Designing a nanobody against an HdeA/HdeB family protein

A surface that mixes charged, polar and nonpolar side chains poses a chemical problem: a binder has to cover the greasy parts while compensating polar groups for the water they lose. The target here, an HdeA/HdeB family protein from Rhodobacterales, presents such a surface, built mostly from helices. All structures and outcomes are computed rather than measured, so read each binding effect as a prediction.

Target sequence: MYRIALAACLLATPVLSAETKEQSCGYQAQVMSAVQQARLDKVKEADVATTIAASNPVWPDNYSAAIPQLAQFVYSQKMRDLRKNDLGAVLREQCIENWDQIQKMQKDLKN

Starting nanobody: EVQLVESGGGLVQPGGSLRLSCAASGFSIRNSESSWVRQAPGKGLEWIGRISPFGDTSYNPSLKSLVTISRDNSKNTLYLQMNSLRAEDTATYYCATSVFFLPPLPSVDYWGQGTTVTVSS

This is the structural model for those sequences.
């Protein structure tokens, strides 16, 4: 089924299966926060994805595909910085500020 | 259209100082990881340093005393301050910024075209 919906000039906005910017950036922030917490809990980098999956996260499953990449970044940071900073908030702001470019890049990758 | 544009290069005397700018457009560098890299004529790329999303900086040990990286999010601009310049600092200077995208996109590095610094009396 088409997941992209477009409001016709005479119709209300179609129901979409895709998240809004706020929903998507919120889920992405939750994933980052979970990865950060895993490191604060001293989970091995290799075990982060399975540990988070075992916690029954509330975000749609496709967001979990980013966990290995986010873990690589998080596990390269100093623990002091992880204790002082909120990486979920950082990612949310980055996602919101760059939303249009993110959507454009998704489109360009599909030609 | 995403662009990083370096500026502030030019001819400078030995012992001088120079501040390079890297202006971003088409995306926000706020809370991004950014880097400066240089390439001297006939040489490979040399990493200068980086600034983390938190503002924490890390530098090439051989350059640490000579350079300072900063970011001004309100101007969407990255800076490189260089002091006590010497002939060996002659190079093209590039900025790069990494932006994290979650699936289906991997992280993406954007690079500028470079600005040339020549240190000569």
């Amino acid at each position: 089924m088409y997941r992209i919906a477009l409001a016709a000039c005479l119709l209300a906005t179609p129901v979409l299966s895709a998240e809004t910017k706020e929903q998507s950036c919120g889920y992405q922030a939750q994933v980052m926060s979970a990865v950060q917490q895993a490191r604060l809990d001293k989970v091995k980098e290799a075990d982060v994805a399975t540990t988070i999956a075992a916690s029954n996260p509330v975000w749609p499953d496709n967001y979990s595909a980013a966990i290995p990449q986010l873990a690589q970044f998080v596990y390269s940071q100093k623990m002091r910085d992880l204790r002082k900073n909120d990486l979920g908030a950082v990612l949310r702001e980055q996602c919101i500020e760059n939303w249009d470019q993110i959507q454009k890049m998704q489109k360009d990758l599909k030609n | 259209e995403v662009q990083l544009v370096e500026s502030g290069g030019g001819l400078v005397q030995p012992g001088g100082s120079l501040r390079l700018s890297c202006a971003a457009s088409g995306f926000s560098i706020r809370n991004s990881e950014s880097s400066w890299v240089r390439q001297a004529p006939g040489k490979g790329l040399e990493w200068i340093g980086r600034i983390s999303p938190f503002g924490d900086t890390s530098y090439n040990p051989s350059l640490k005393s000579l350079v300072t990286i900063s970011r001004d999010n309100s101007k969407n601009t990255l800076y490189l301050q260089m002091n006590s310049l010497r002939a060996e600092d002659t190079a093209t200077y590039y900025c790069a910024t990494s932006v994290f995208f979650l699936p289906p996109l991997p992280s993406v590095d954007y690079w500028g075209q470079g600005t040339t610094v020549t240190v000569s009396s």

Each mutant is built from and compared with the parent sequence, meaning the best design so far. Mutations are always in the nanobody, whose binding loops are CDR1, CDR2 and CDR3, and numbering is sequential along each chain. The first parent is the starting nanobody, which cannot be placed reliably on the target.

F27Y, in CDR1, is predicted to impair binding. The mutation adds a hydroxyl to an aromatic ring, but neither version has a dependable binding geometry, so contacts cannot explain the loss.

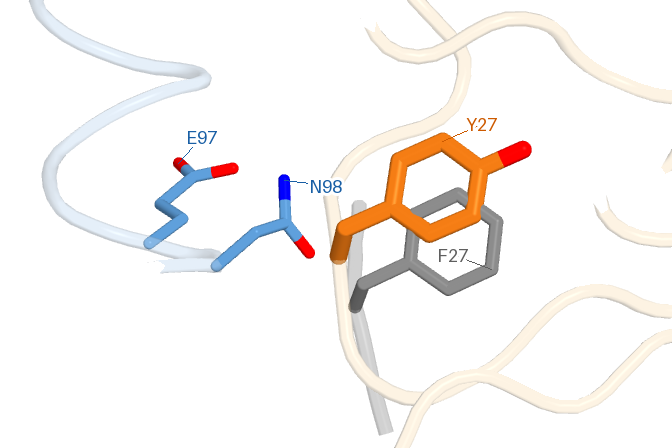
F27Y near target E97 and N98, with the old binder laid onto the new pose, the old side chain gray, the new one orange and target residues blue. Here and below, any dashes link polar atoms that lie close in one sampled model; a bond that most other predictions lack is treated as absent in the text.

With N31L and S32Y together in CDR1, predicted affinity increases. A defined complex now appears. Binder L31 rests against target E93, and a backbone hydrogen bond links it to target Q94. Binder Y32 lies against that same glutamine and hydrogen-bonds to target E97 and N98. The new side chains plausibly suit this helix by covering the carbon stems of its polar residues, while tyrosine also reaches their tips. The credit cannot be divided, and both mutations enter the parent sequence.

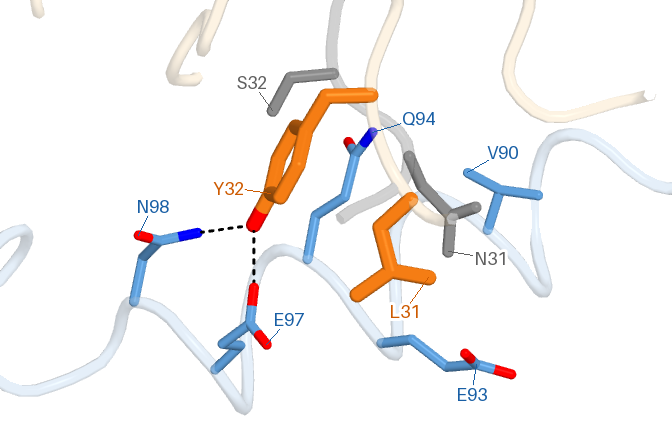
N31L and S32Y with target V90, E93, Q94, E97 and N98.

F100I, in CDR3, leaves predicted affinity about the same. The phenylalanine only grazes target Q94, and the isoleucine keeps no lasting contact as the pose shifts. The ring seems to contribute little, and the parent sequence is retained.

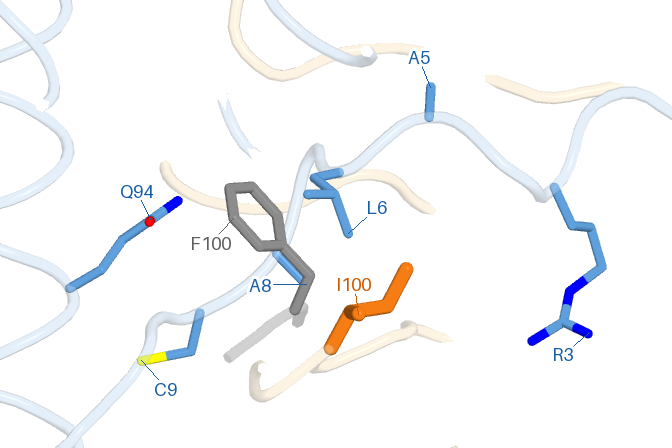
F100I with target R3, A5, L6, A8, C9 and Q94.

Pairing L31S in CDR1 with V99Y in CDR3 gives a large predicted loss. In the parent, binder L31 engages target E93 and Q94, and binder V99 brushes target N98. The mutant has no reliable placement. Lost nonpolar surface at 31, added bulk at 99, or both could be responsible.

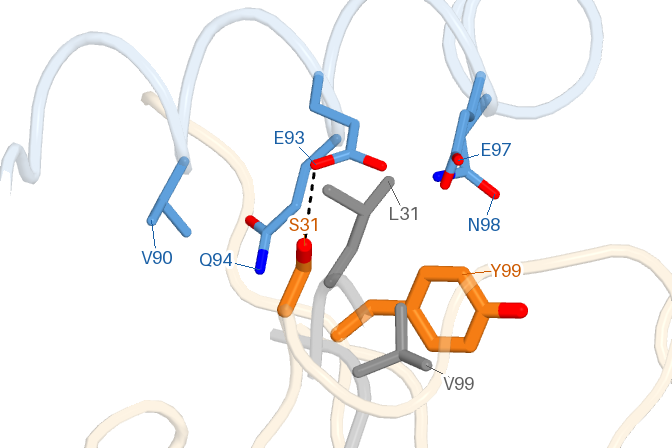
L31S and V99Y with target V90, E93, Q94, E97 and N98.

For L31F alone, the predicted effect is negative. The leucine's contacts with target E93 and Q94 give way to an uncertain pose. Phenylalanine is also hydrophobic, which suggests that size and shape matter here.

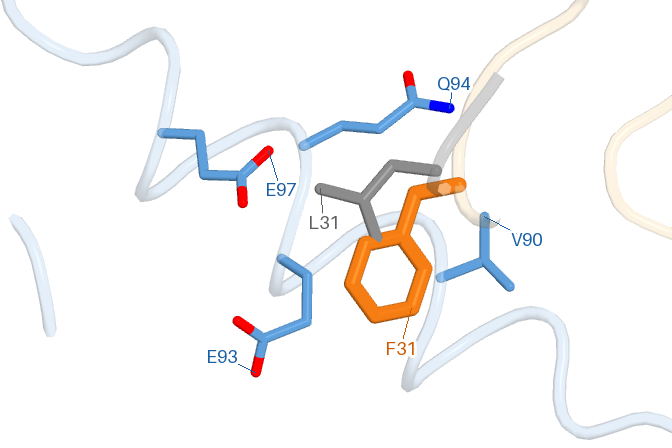
L31F with target V90, E93, Q94 and E97.

When L31Y is combined with L105I in CDR3, predicted affinity decreases. Binder Y31 keeps the leucine's contacts, but the pose shifts: binder R30 loses its salt bridge to target E93, while binder P53 meets target V90. Binder L105 spans target I102, M105, Q106 and L109, whereas isoleucine, branched nearer the backbone, misses the last of these. Either lost interaction could matter.

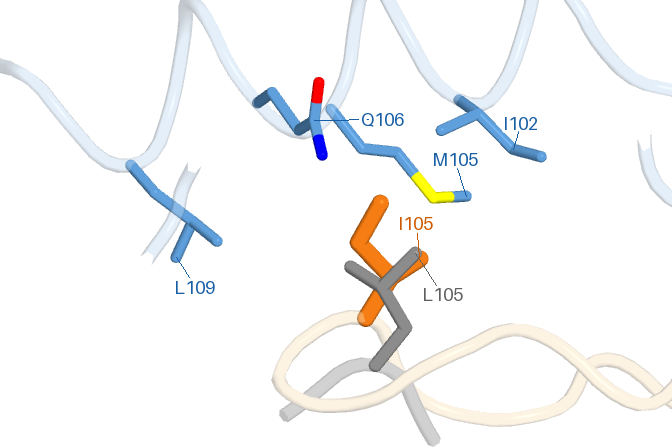
L105I with target I102, M105, Q106 and L109.

D56W, in CDR2, brings a predicted loss. Binder D56 sits near target D81, where two negative charges should repel. In a shifted pose, the tryptophan lies against that target residue and hydrogen-bonds to it. This looks favorable locally, so the contacts do not explain the result.

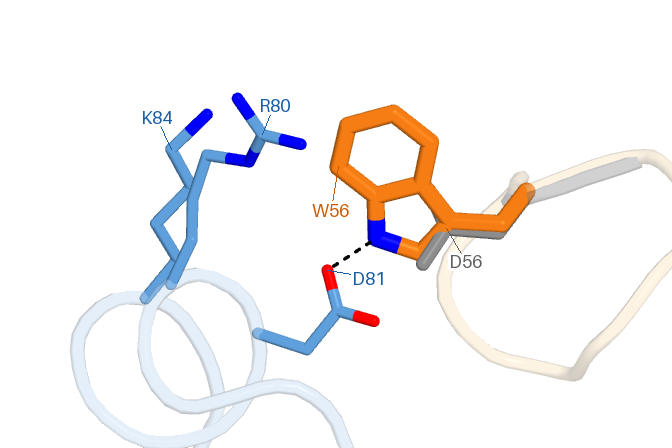
D56W near target R80, D81 and K84, with the old binder laid onto the new pose.

The double mutant D56N and L105P has a negative predicted effect. Asparagine replaces the repulsion from target D81 with a hydrogen bond, but proline retains only target M105 from the leucine's patch. As the pose shifts, binder F54 trades target V90 for D81, binder V108 meets target M105, and binder P103 leaves target Q69. Reduced hydrophobic coverage is a plausible cause, although neither mutation is tested alone.

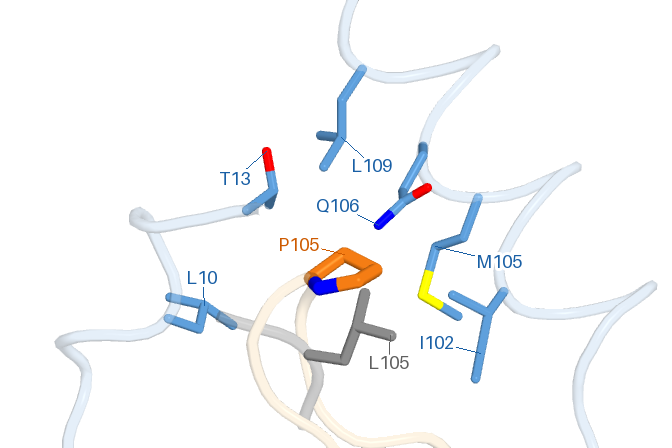
L105P with target L10, T13, I102, M105, Q106 and L109.

With L31F and Y32S, predicted affinity decreases sharply. The parent's hold on target E93, Q94, E97 and N98 is replaced by an ill-defined complex. L31F alone causes a smaller loss, suggesting that removing the tyrosine adds to the damage.

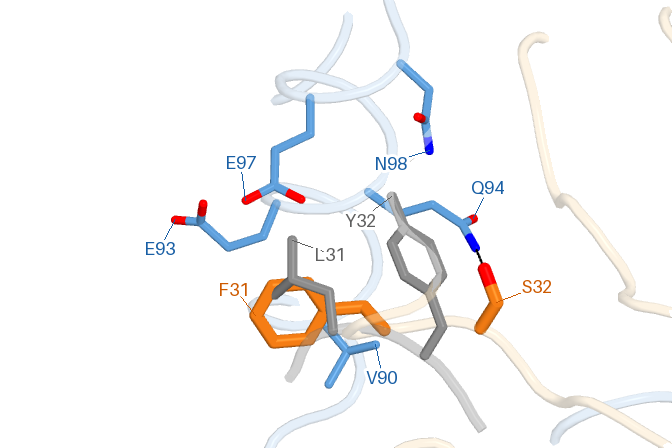
L31F and Y32S with target V90, E93, Q94, E97 and N98.

Combining L31F with P103I in CDR3 is predicted to impair binding. The parent's P103 sits against target A66 and Q69, while the mutant cannot be positioned with confidence. Since L31F is already unfavorable alone, this says little about the proline.

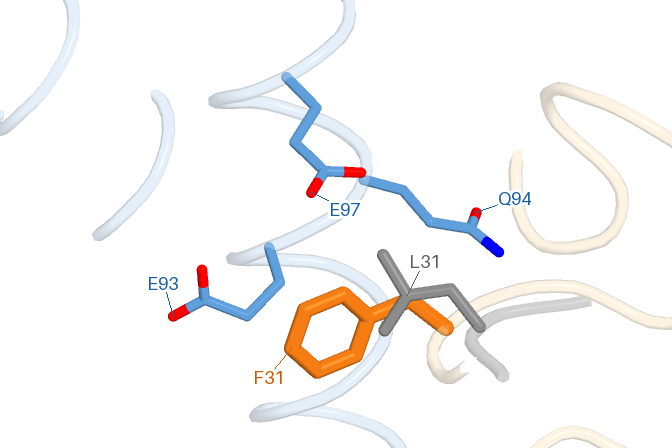
L31F with target E93, Q94 and E97.

Y32S by itself produces a large predicted loss. The binding geometry becomes uncertain even with binder L31 in place. Serine keeps a hydroxyl, but is probably too short to cover target Q94 and reach target E97 and N98 as tyrosine does.

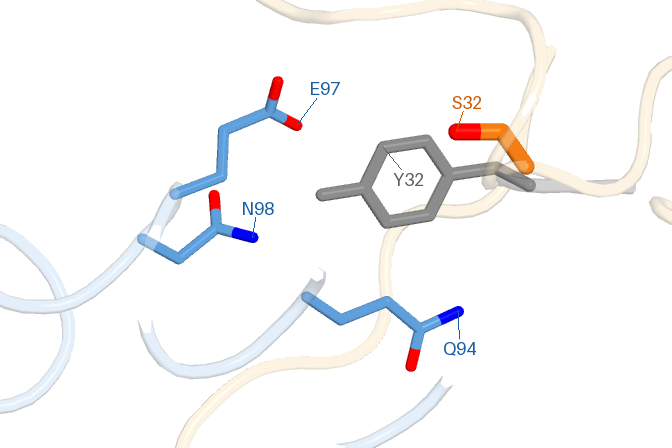
Y32S near target Q94, E97 and N98, with the mutant laid onto the parent's pose.

Together, S52D in CDR2 and F100I are predicted to improve binding. Binder S52 has no persistent partner, whereas D52 approaches the like-charged target D81, and I100 gives up a glancing contact with target Q94. Neither change explains the gain. The shifted pose may contribute: binder F54 exchanges target V90 for D81, and binder L102 exchanges target Q28 for Q69. Because F100I alone makes little difference, S52D or the combination appears responsible. Both join the parent sequence.

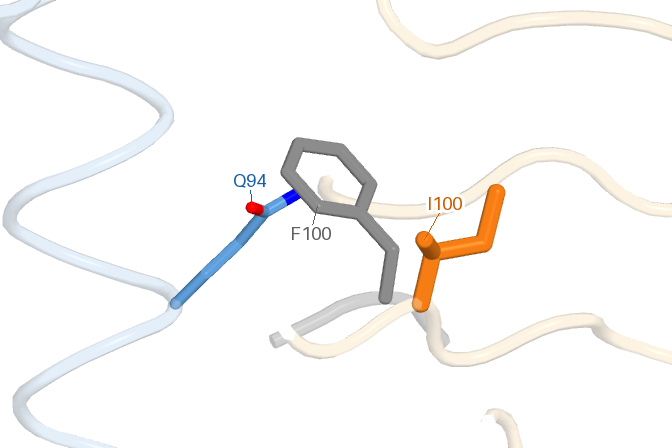
F100I with target Q94.

For L31K with Y110T in CDR3, the predicted effect is strongly negative. Binder L31 now lies against both target E93 and Q94, and binder Y110 skims target Q101. Lysine might seem to suit the nearby glutamates, yet no dependable complex emerges. Losing the leucine's fit is a plausible cause, though Y110T may contribute.

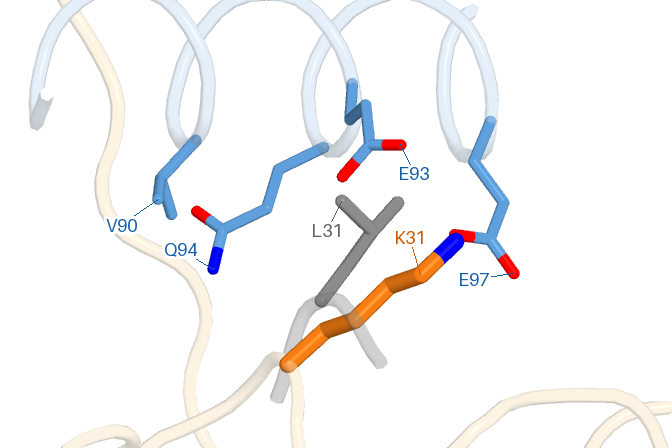
L31K with target V90, E93, Q94 and E97.

F54A, in CDR2, is predicted to impair binding severely. The parent's ring covers target D81, N85 and L87, and without it the nanobody has no clear placement. A methyl group is presumably too small to span this patch.

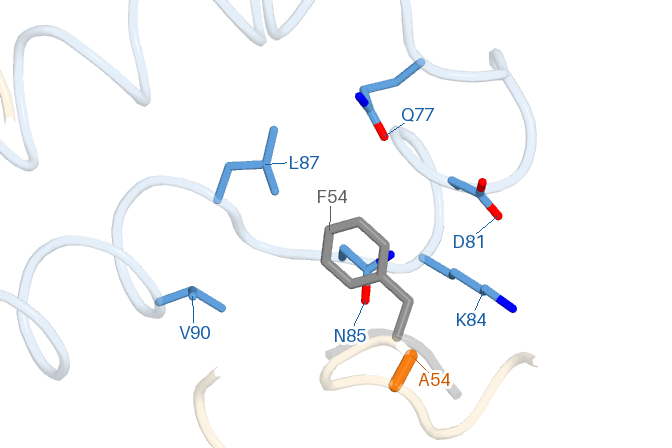
F54A with target Q77, D81, K84, N85, L87 and V90.

Y32T plus L102V in CDR3 gives a steep predicted loss. The nanobody adopts a different pose, in which threonine only brushes target Q94 and lacks tyrosine's hydrogen bonds. Binder V102 meets target I102, whereas the leucine meets target Q69. The result fits a need for tyrosine's reach, although the valine's share is unknown.

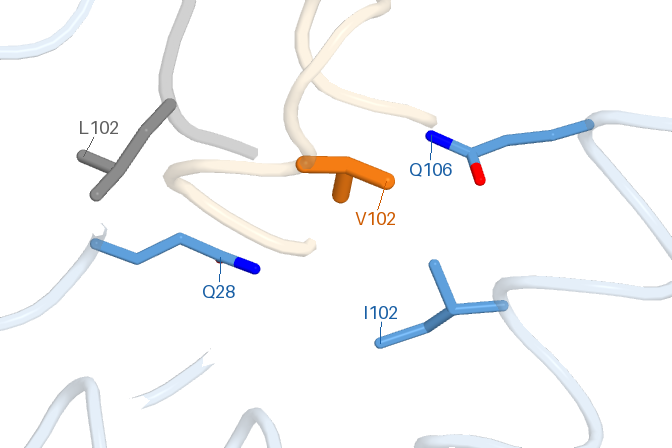
L102V near target Q28, I102 and Q106, with the old binder laid onto the new pose.

P53L, in CDR2, yields a predicted gain. The proline has no lasting contact, while leucine lightly touches target F73 and L87. The pose shifts, and neighboring binder F54 adds target Q77 to its patch. Extra nonpolar surface or a less constrained backbone may help the loop settle. The mutation is kept.

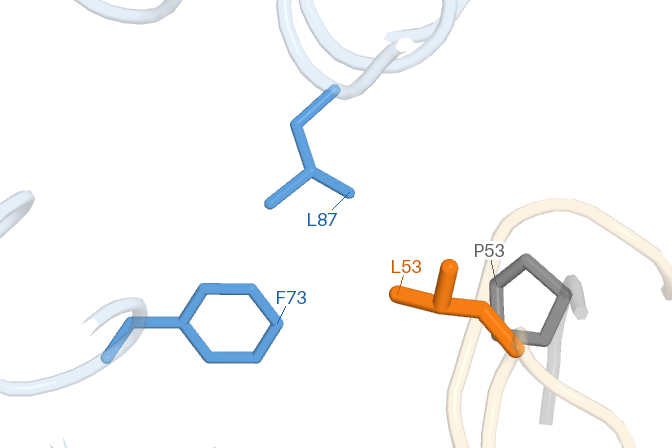
P53L with target F73 and L87.

The best design overall carries N31L, S32Y, S52D, P53L and F100I. Its predicted binding is far better than that of the starting nanobody, with moderate confidence in the modeled interface.

Final nanobody: EVQLVESGGGLVQPGGSLRLSCAASGFSIRLYESSWVRQAPGKGLEWIGRIDLFGDTSYNPSLKSLVTISRDNSKNTLYLQMNSLRAEDTATYYCATSVIFLPPLPSVDYWGQGTTVTVSS

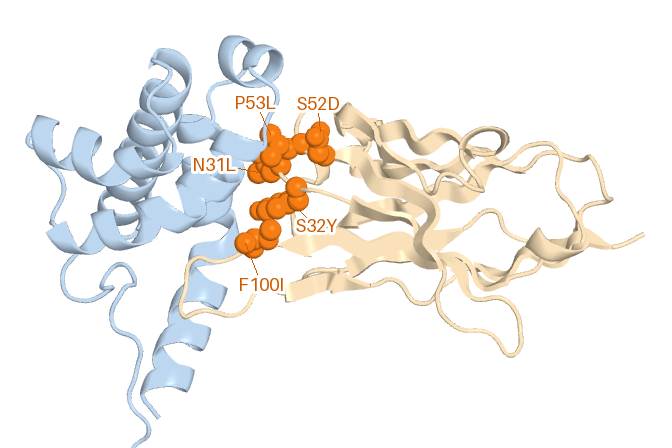
The whole final complex, with the target pale blue, the binder pale orange and side chains that differ from the start as orange spheres.

The predictions favor a binder that engages this target with all three loops. In CDR1, they favor leucine at 31 against target E93 and Q94, and tyrosine at 32 to cover target Q94 and hydrogen-bond to E97 and N98. Alongside these, binder S28 hydrogen-bonds to target E97, and binder R30 forms a salt bridge with target E93. In CDR2, they favor phenylalanine at 54 over target Q77, D81, N85 and L87, with leucine beside it at 53. CDR3 supplies a nonpolar stretch from F101 to P106, in which L102 covers target A66, Q69 and L70, and L105 spans target I102, M105, Q106 and L109.

The same predictions argue against shrinking binder positions 32 or 54. Every tested replacement of binder L31 or L105 also fares worse, although mostly alongside another mutation. Removing an apparent charge repulsion is no sure gain either, since both mutants that replace binder D56 near target D81 lose predicted affinity.